The binder covered a mostly helical surface of an ECF-subfamily sigma-24 subunit of RNA polymerase from Pseudonocardiaceae, where aliphatic and aromatic side chains lay among arginines and glutamates. All structures and outcomes described here were computed, and none was measured.

Target sequence: MTPGDSDDHAAAFGEFYHRERTRLFRFAAVMSPHLDHESAVQEAFVRAWRNWPAIAPGARRAWLVKTIRNLLVDQARRVERPSEVTDEVVARSRILVQRQREAETWHELNSTLAAIARLPDRLRTALVLRFWDFDDGEIADVLGCGRDSVRRYVSEARAQVSATVGNSERRVRGSRRGKGTT

Starting minibinder, 92 residues long: MPEPMSPIEAVMIMAFLGPNLHKDFTKEEMIEALEEIKEDYAEEIGVSKEEIEEVIEEVEKVDWKEISKSPVFFKLVKIGFKVLKALLGLPQ

Predicted structure:
Amino acid sequence: MTPGDSDDHAAAFGEFYHRERTRLFRFAAVMSPHLDHESAVQEAFVRAWRNWPAIAPGARRAWLVKTIRNLLVDQARRVERPSEVTDEVVARSRILVQRQREAETWHELNSTLAAIARLPDRLRTALVLRFWDFDDGEIADVLGCGRDSVRRYVSEARAQVSATVGNSERRVRGSRRGKGTT
Amino acid sequence: MPEPMSPIEAVMIMAFLGPNLHKDFTKEEMIEALEEIKEDYAEEIGVSKEEIEEVIEEVEKVDWKEISKSPVFFKLVKIGFKVLKALLGLPQ
Repeated sequence: MTPGDSDDHAAAFGEFYHRERTRLFRFAAVMSPHLDHESAVQEAFVRAWRNWPAIAPGARRAWLVKTIRNLLVDQARRVERPSEVTDEVVARSRILVQRQREAETWHELNSTLAAIARLPDRLRTALVLRFWDFDDGEIADVLGCGRDSVRRYVSEARAQVSATVGNSERRVRGSRRGKGTT
Repeated sequence: MPEPMSPIEAVMIMAFLGPNLHKDFTKEEMIEALEEIKEDYAEEIGVSKEEIEEVIEEVEKVDWKEISKSPVFFKLVKIGFKVLKALLGLPQ
């Protein structure tokens, strides 16, 4: 890297960092709420800085997401809990059922979030990144697949969430009666 | 400088981080998300713009560190969940 190139790269990195940092922290928080996602995101940006000239401008978000996912996977291997997202949902259910008139809404929400959390990692990643307004090309880059596969993964993710929520509601017949007549 | 929080980001963060919501984003970011929901989703989710405006006013007044204990918290969750269901194609 030449001195003039270094100055241009630092400005581009700074602009990118300020634009993307907050949304990437929030992505990491949603994907792994029990892990040290702040450190993972910070480390990912350090690595992005070191590799900045080699990362094509259009691939920078996807590169960071891949790096964050790998760092979070490494953290998860050091934690011996079976499902941290599921445990978080259970804890939130107790907090959220403070008003009994609201209990049906909290149950439905927690069932939906648990269904998302239990998606296979590829489907969950595709769905969450779509919600984070990543385009299909960026999501495909993150997942190492074609753009057509991204649309299929999002559709399958929606279908699996719907099926999981429907099964939970059949186990709780009170909820189904309210839905079945409307 | 920071980009506005999308409605689904807000719902997912509220649900997963609950009592710690104030650590990961600001009151101003929540208000921006509610403004976007008001403009882009209100009709689809069946919530009036006036109703969303009332929730924004309540958020402005709340002690943000105590948001999870405030009555307004469930209103935020309910609005966000209606948006989440719309995005997932689930029945309201």

Each trial mutated the best binder so far, called the reference, and only a variant that ranked higher replaced it.

The first trial combined Ile8→Gly in helix 1 with Asp24→Tyr in a loop. Ile8 had rested on target Phe131, while Asp24 lay near the like charge of target Glu38. Predicted recognition improved, and the variant became the reference. Gly8 made little contact, but Tyr24 lay against target Phe25 and Ala29, with a hydrogen bond to His37 and a backbone hydrogen bond to Arg26. Trading repulsion for aromatic packing plausibly helped, although this trial did not separate the mutations.

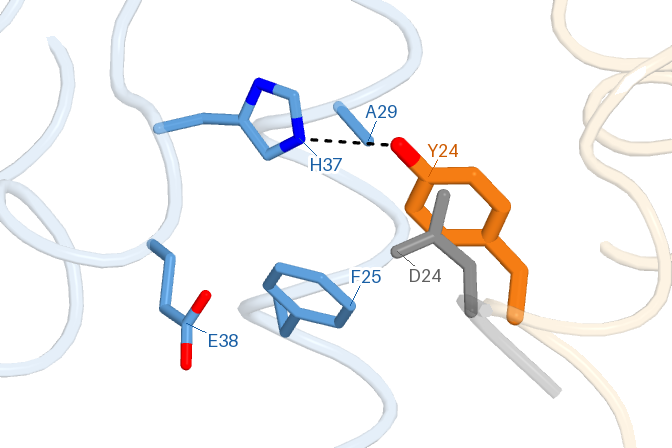
Asp24→Tyr with target Phe25, Ala29, His37 and Glu38, the old side chain in gray, the new in orange and the target's residues in blue. Only one of the repeated predictions is pictured each time, with dashes for its possible hydrogen bonds; the text counts only contacts that most of the models share.

Ser6→Asn altered a loop residue that hydrogen-bonded to the backbone of target Phe131. The mutation was predicted to be binding-neutral and was not kept. Asn6 only grazed the target, suggesting that the serine's bond contributed little.

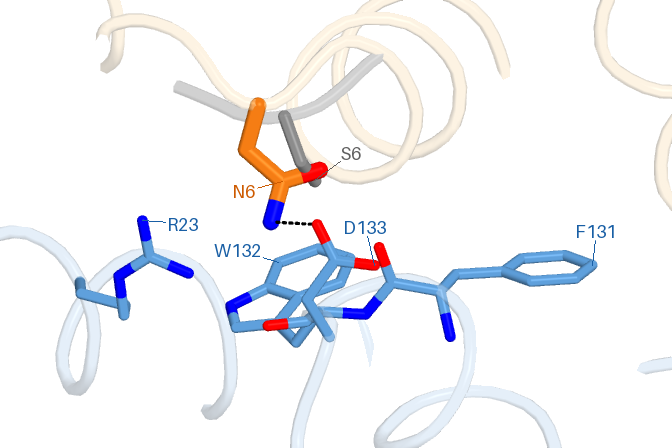
Ser6→Asn with target Arg23, Phe131, Trp132 and Asp133.

In helix 4, Phe74→Lys replaced a ring lying against target Glu102, Thr105 and Trp106. The modelled complex held about as before, and the reference stood. Lys74 formed a salt bridge with target Glu102, which may have offset the lost packing.

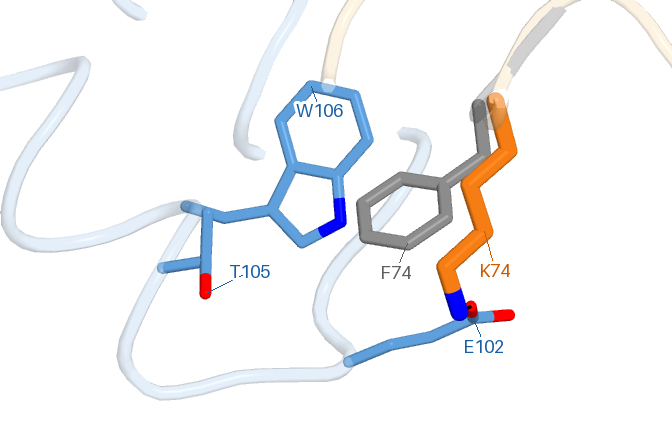
Phe74→Lys with target Glu102, Thr105 and Trp106.

Leu88→Val and Leu90→Tyr came together. Leu88, in helix 4, had touched target Leu127 and Phe131, and Leu90, in the following loop, target Ser162. Predicted recognition was poorer than in the reference, so both leucines stayed. Val88 met target Arg158 and Val161 instead, while Tyr90 hydrogen-bonded to target Thr112 and touched Ser162 and Val165. Valine may have been too short to reach the leucine's hydrophobic partners, but either mutation could have been responsible.

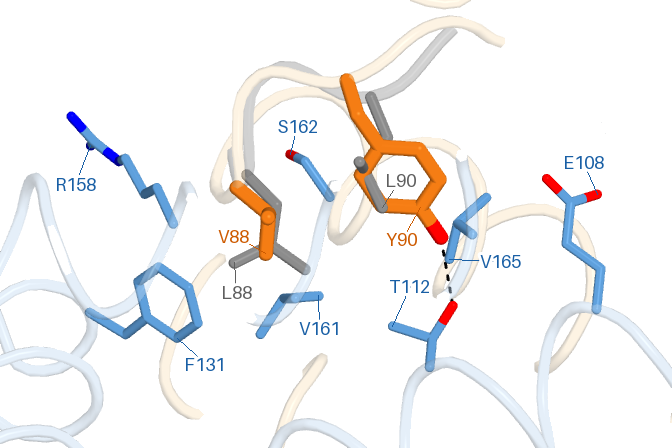
Leu88→Val and Leu90→Tyr with target Glu108, Thr112, Phe131, Arg158, Val161, Ser162 and Val165.

Ser6→Phe again replaced the serine bonded to the backbone of target Phe131. It left computed binding about the same and was set aside. The ring found no lasting partner, further evidence that the interface depended little on this position.

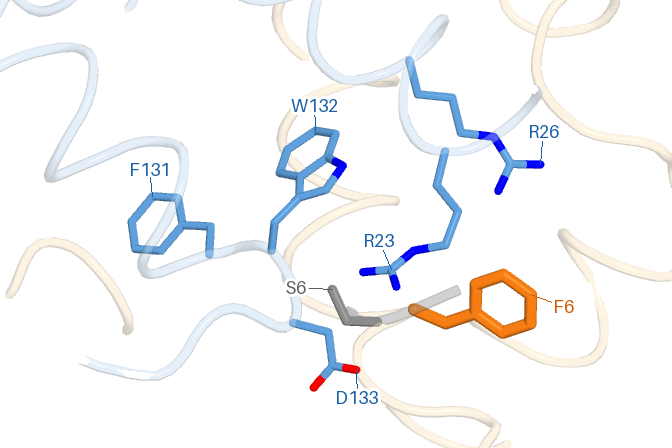
Ser6→Phe with target Arg23, Arg26, Phe131, Trp132 and Asp133.

Tyr24→Phe removed the hydroxyl from the loop residue that touched target Phe25 and Ala29 and hydrogen-bonded to His37. The complex was predicted to be about as stable, and tyrosine remained. Phe24 lost that bond but preserved the packing and the backbone bond to target Arg26, so the hydroxyl appeared dispensable.

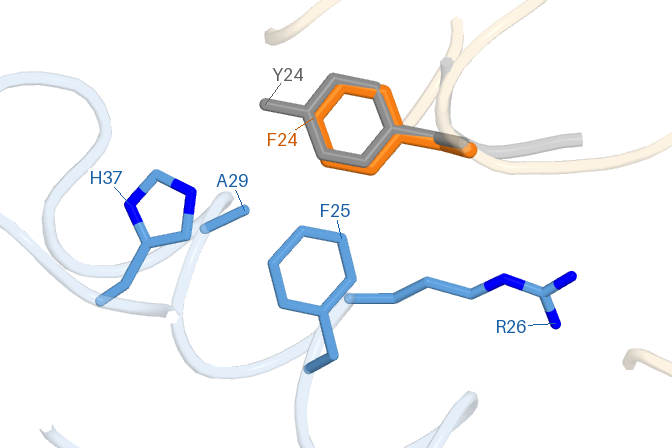
Tyr24→Phe with target Phe25, Arg26, Ala29 and His37.

Ala15→Leu in helix 1 was paired with Pro19→Glu in the next loop. Ala15 had contacted target Leu113, and Pro19 had brushed target Arg92. Applied to the reference, the pair favored predicted binding, and both were carried forward. Leu15 spanned target Leu109 and Leu113, while Glu19 formed a salt bridge with target Arg92. Fuller hydrophobic packing, charge pairing or both could explain the gain.

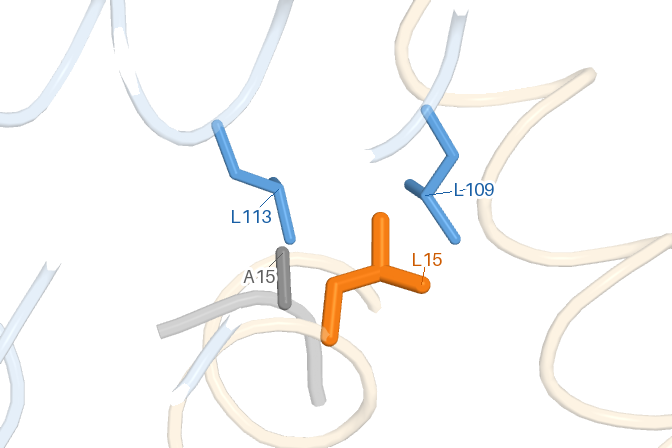
Ala15→Leu with target Leu109 and Leu113.

Glu44→Asp changed a helix 2 residue with no stable target contact, and the accompanying Phe73→Tyr a helix 4 residue that skimmed target Leu96. The modelled complex neither strengthened nor weakened appreciably, and neither was kept. The new side chains were just as peripheral, which probably explained the indifference.

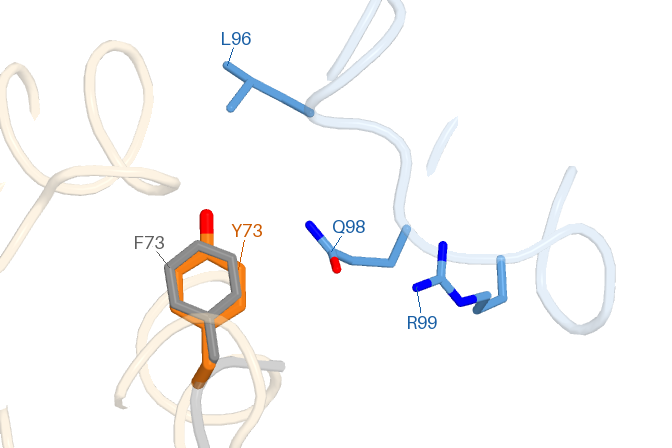
Phe73→Tyr with target Leu96, Gln98 and Arg99.

Phe81→Val was tried with Leu90→Tyr. From helix 4, Phe81 had covered target Glu108, Leu109 and Thr112, while Leu90 touched target Ser162. Predicted recognition was far poorer, and the variant was discarded. Val81 no longer reached target Thr112, whereas Tyr90 still met Ser162. Loss of the large ring was a likely cause, though Tyr90, now present in two unfavorable variants, could not be cleared.

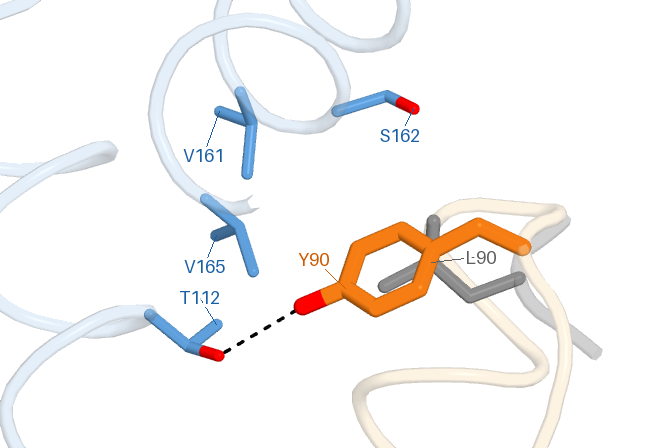
Leu90→Tyr with target Thr112, Val161, Ser162 and Val165.

Phe74→Ile exchanged the ring then touching target Glu102 and Trp106 for a branched side chain. It was computed to be binding-neutral, so phenylalanine stayed. Ile74 retained only the contact with target Trp106. Together with the lysine result, this suggested a permissive position.

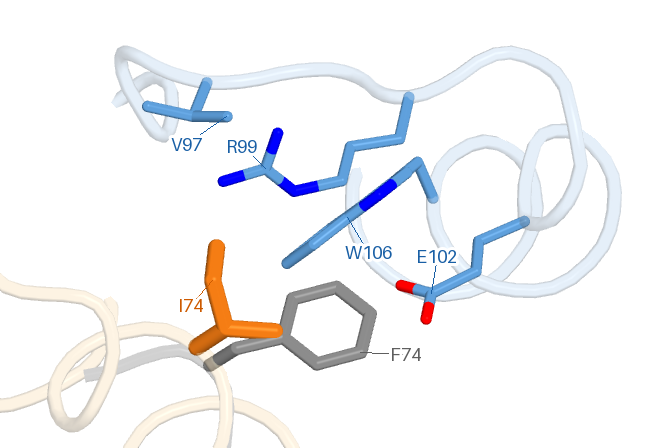
Phe74→Ile with target Val97, Arg99, Glu102 and Trp106.

Leu84→Lys and Leu88→Arg changed successive turns of helix 4. Both leucines had touched target Phe131, the first also reaching target Ile116 and the second Leu127. Owing to these mutations, the predicted complex weakened greatly, and they were dropped. The binder could not be placed reliably, so its new contacts were unknown. Burying positive charges against a hydrophobic patch would presumably be costly, since they must shed water without finding a countercharge.

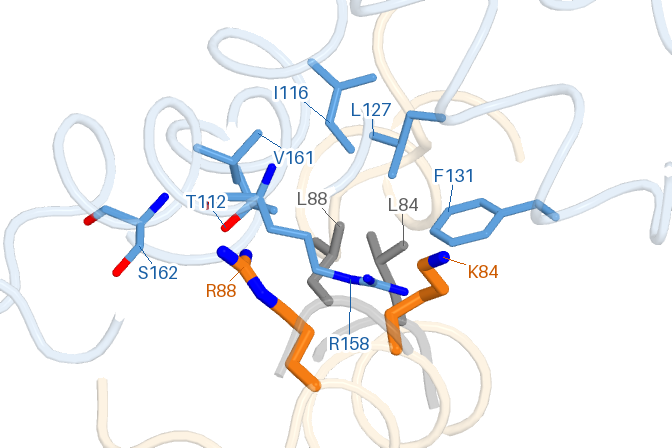
Leu84→Lys and Leu88→Arg, laid onto the reference's pose, with target Thr112, Ile116, Leu127, Phe131, Arg158, Val161 and Ser162.

Glu19→Pro replaced the salt-bridge partner of target Arg92, while Val77→Ile enlarged a helix 4 residue resting on target Trp106. Predicted recognition roughly equalled that of the reference, which was retained. Pro19 had no persistent contact, and Ile77 touched target Leu96 as well as Trp106. This hinted that Leu15 mattered more to the earlier gain, unless Ile77 compensated for the missing bridge.

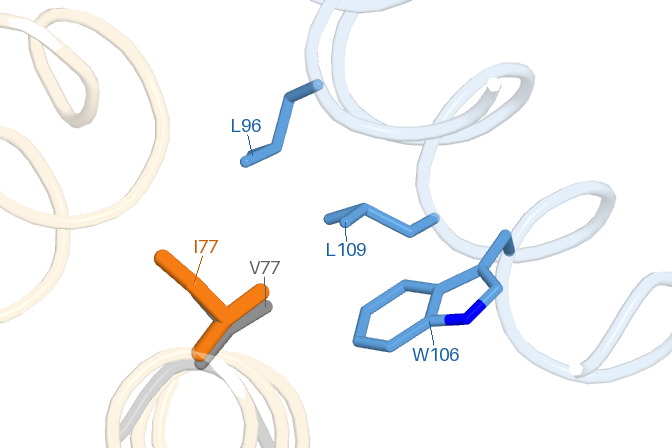
Val77→Ile with target Leu96, Trp106 and Leu109.

Met12→Gln was combined with Phe73→Pro. Met12, in helix 1, had nestled among target Val30, Phe131 and Trp132, whereas Phe73 only grazed target Leu96. The pair disfavored modelled binding and was not adopted. Gln12 touched target Val30, Val128 and Phe131 and hydrogen-bonded to Trp132, but binder Leu15 lost contact with target Leu113. An amide in nonpolar surroundings may have been costly, or proline may have strained helix 4.

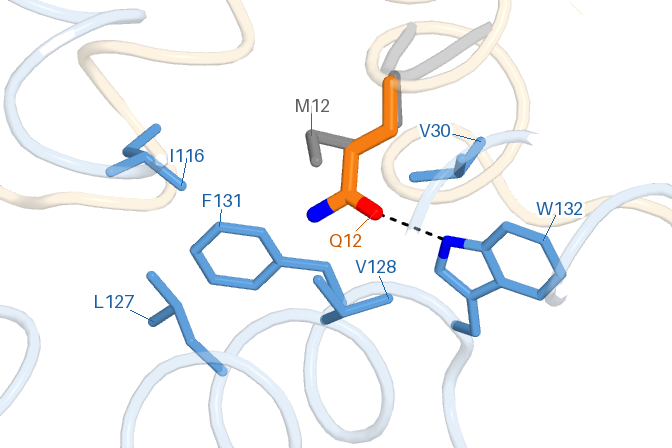
Met12→Gln with target Val30, Ile116, Leu127, Val128, Phe131 and Trp132.

Leu17→Tyr in helix 1 came with Leu87→Ser in helix 4. Leu17 had lain against target Ala29 and Val30, and Leu87 against target Phe131, with a backbone hydrogen bond to Arg158. The complex was predicted to weaken, so the leucines remained. Tyr17 hydrogen-bonded to the backbone of target Ala29 and traded Val30 for Pro33, while Ser87 kept its predecessor's partners. Binder Phe16 also lost contact with target Ile116. Poorer hydrophobic coverage was a possible cause, attributable to neither mutation alone.

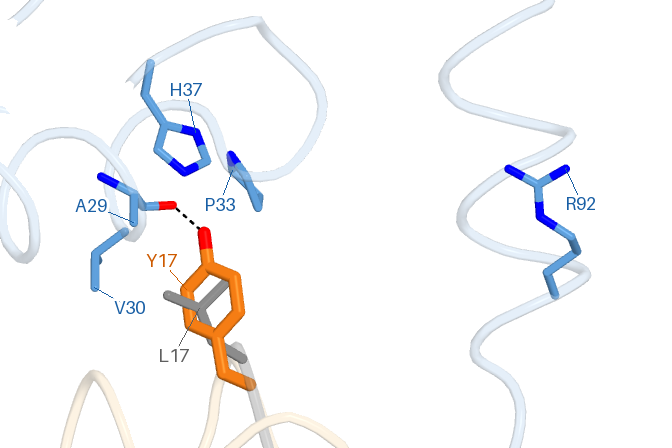
Leu17→Tyr with target Ala29, Val30, Pro33, His37 and Arg92.

Met5→Arg altered a loop residue that brushed target Arg26, and Leu15→Met the residue spanning target Leu109 and Leu113. In this variant, computed recognition was about equal, leaving the reference in place. Arg5 had no settled partner, and Met15 touched only target Leu113. Another sizeable nonpolar side chain apparently sufficed at position 15.

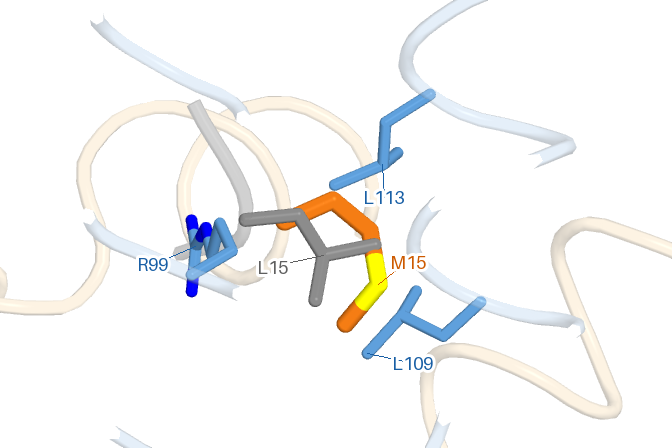
Leu15→Met with target Arg99, Leu109 and Leu113.

Ser70→Tyr enlarged a loop residue that made no consistent contact with the target. It was predicted to be binding-neutral and was not retained. The tyrosine likewise found no partner, probably because it lay too far away.

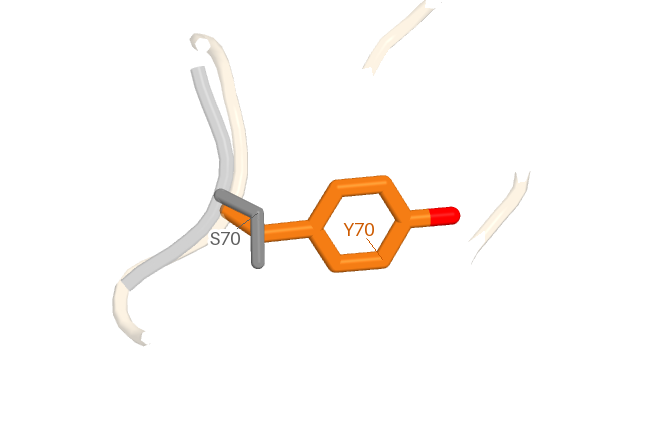
Ser70→Tyr, with no target residue near enough to be drawn.

Met5→Arg returned alongside Phe81→Tyr. The methionine had skimmed target Arg26, and the ring had covered target Glu108, Leu109 and Thr112. The modelled complex held as before, and the reference was unchanged. Arg5 stayed marginal, while Tyr81 kept the packing and added hydrogen bonds to target Glu108 and Thr112. Those bonds may merely have replaced bonds to water.

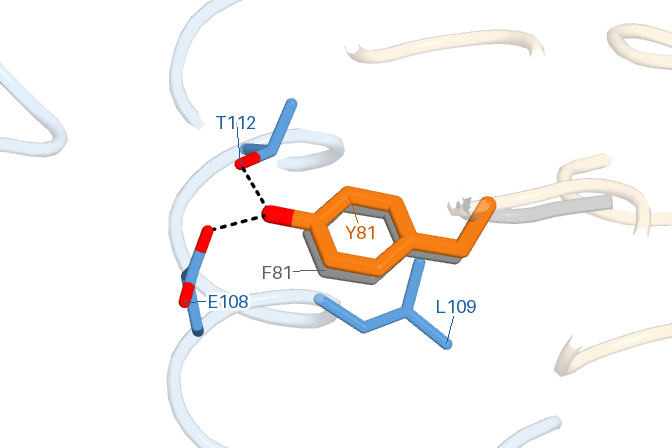
Phe81→Tyr with target Glu108, Leu109 and Thr112.

Gly8→Ile put the starting residue back in helix 1, where glycine scarcely reached target Phe131 and Trp132. Applied to the reference, it favored predicted binding and was kept. Ile8 rested on target Phe131 again, and nearby contacts shifted, with binder Phe16 regaining target Val30. Isoleucine probably buried more nonpolar surface and steadied the helix better than glycine. By inference, the first trial's gain had come from Asp24→Tyr.

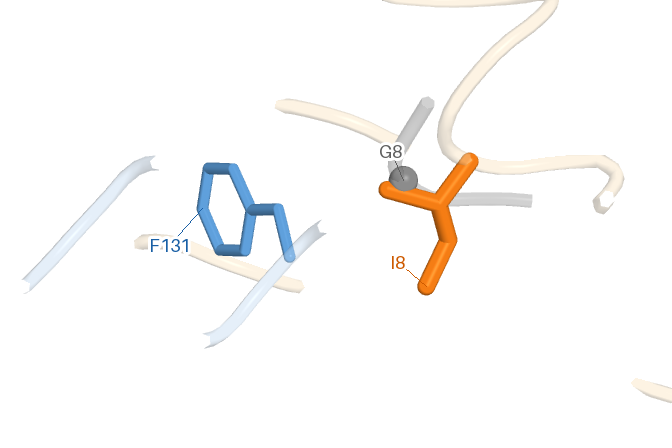
Gly8→Ile with target Phe131.

This variant was the best overall, with predicted binding far better than that of the start, from which it differed by Ala15→Leu, Pro19→Glu and Asp24→Tyr.

Final sequence: MPEPMSPIEAVMIMLFLGENLHKYFTKEEMIEALEEIKEDYAEEIGVSKEEIEEVIEEVEKVDWKEISKSPVFFKLVKIGFKVLKALLGLPQ

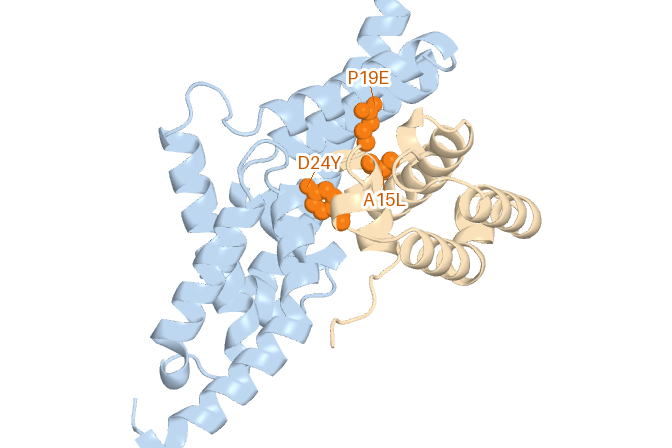
The whole final complex, with the target pale blue, the binder pale orange and the side chains that differ from the start as orange spheres.

The predictions favored a binder presenting a broad nonpolar face from helices 1 and 4. On helix 1, this meant isoleucine rather than glycine at position 8 against target Phe131, methionine at 12 by target Val30 and Trp132, leucine or methionine at 15 by target Leu113, and leucine at 17, with Ile13 and Phe16 of the binder supplying further, untested packing. On helix 4, it meant an aromatic ring at 81 over target Leu109 and Thr112, and leucines at 84, 87 and 88 around target Ile116, Leu127 and Phe131. Loop position 24 was better served by tyrosine or phenylalanine than by an acid near target Glu38. Salt bridges from binder Glu9, Glu29 and Lys85 accompanied this face but were never varied.

Positions 5, 6, 44, 70 and 74 tolerated the substitutions tried, and extra hydrogen bonds brought no evident predicted benefit. The changes to avoid, with the caution that each was tested in a pair, were above all positive charges at 84 and 88 and a small side chain at 81, followed by valine at 88, polar residues at 12 or 87, tyrosine at 17 or 90, and proline within helix 4.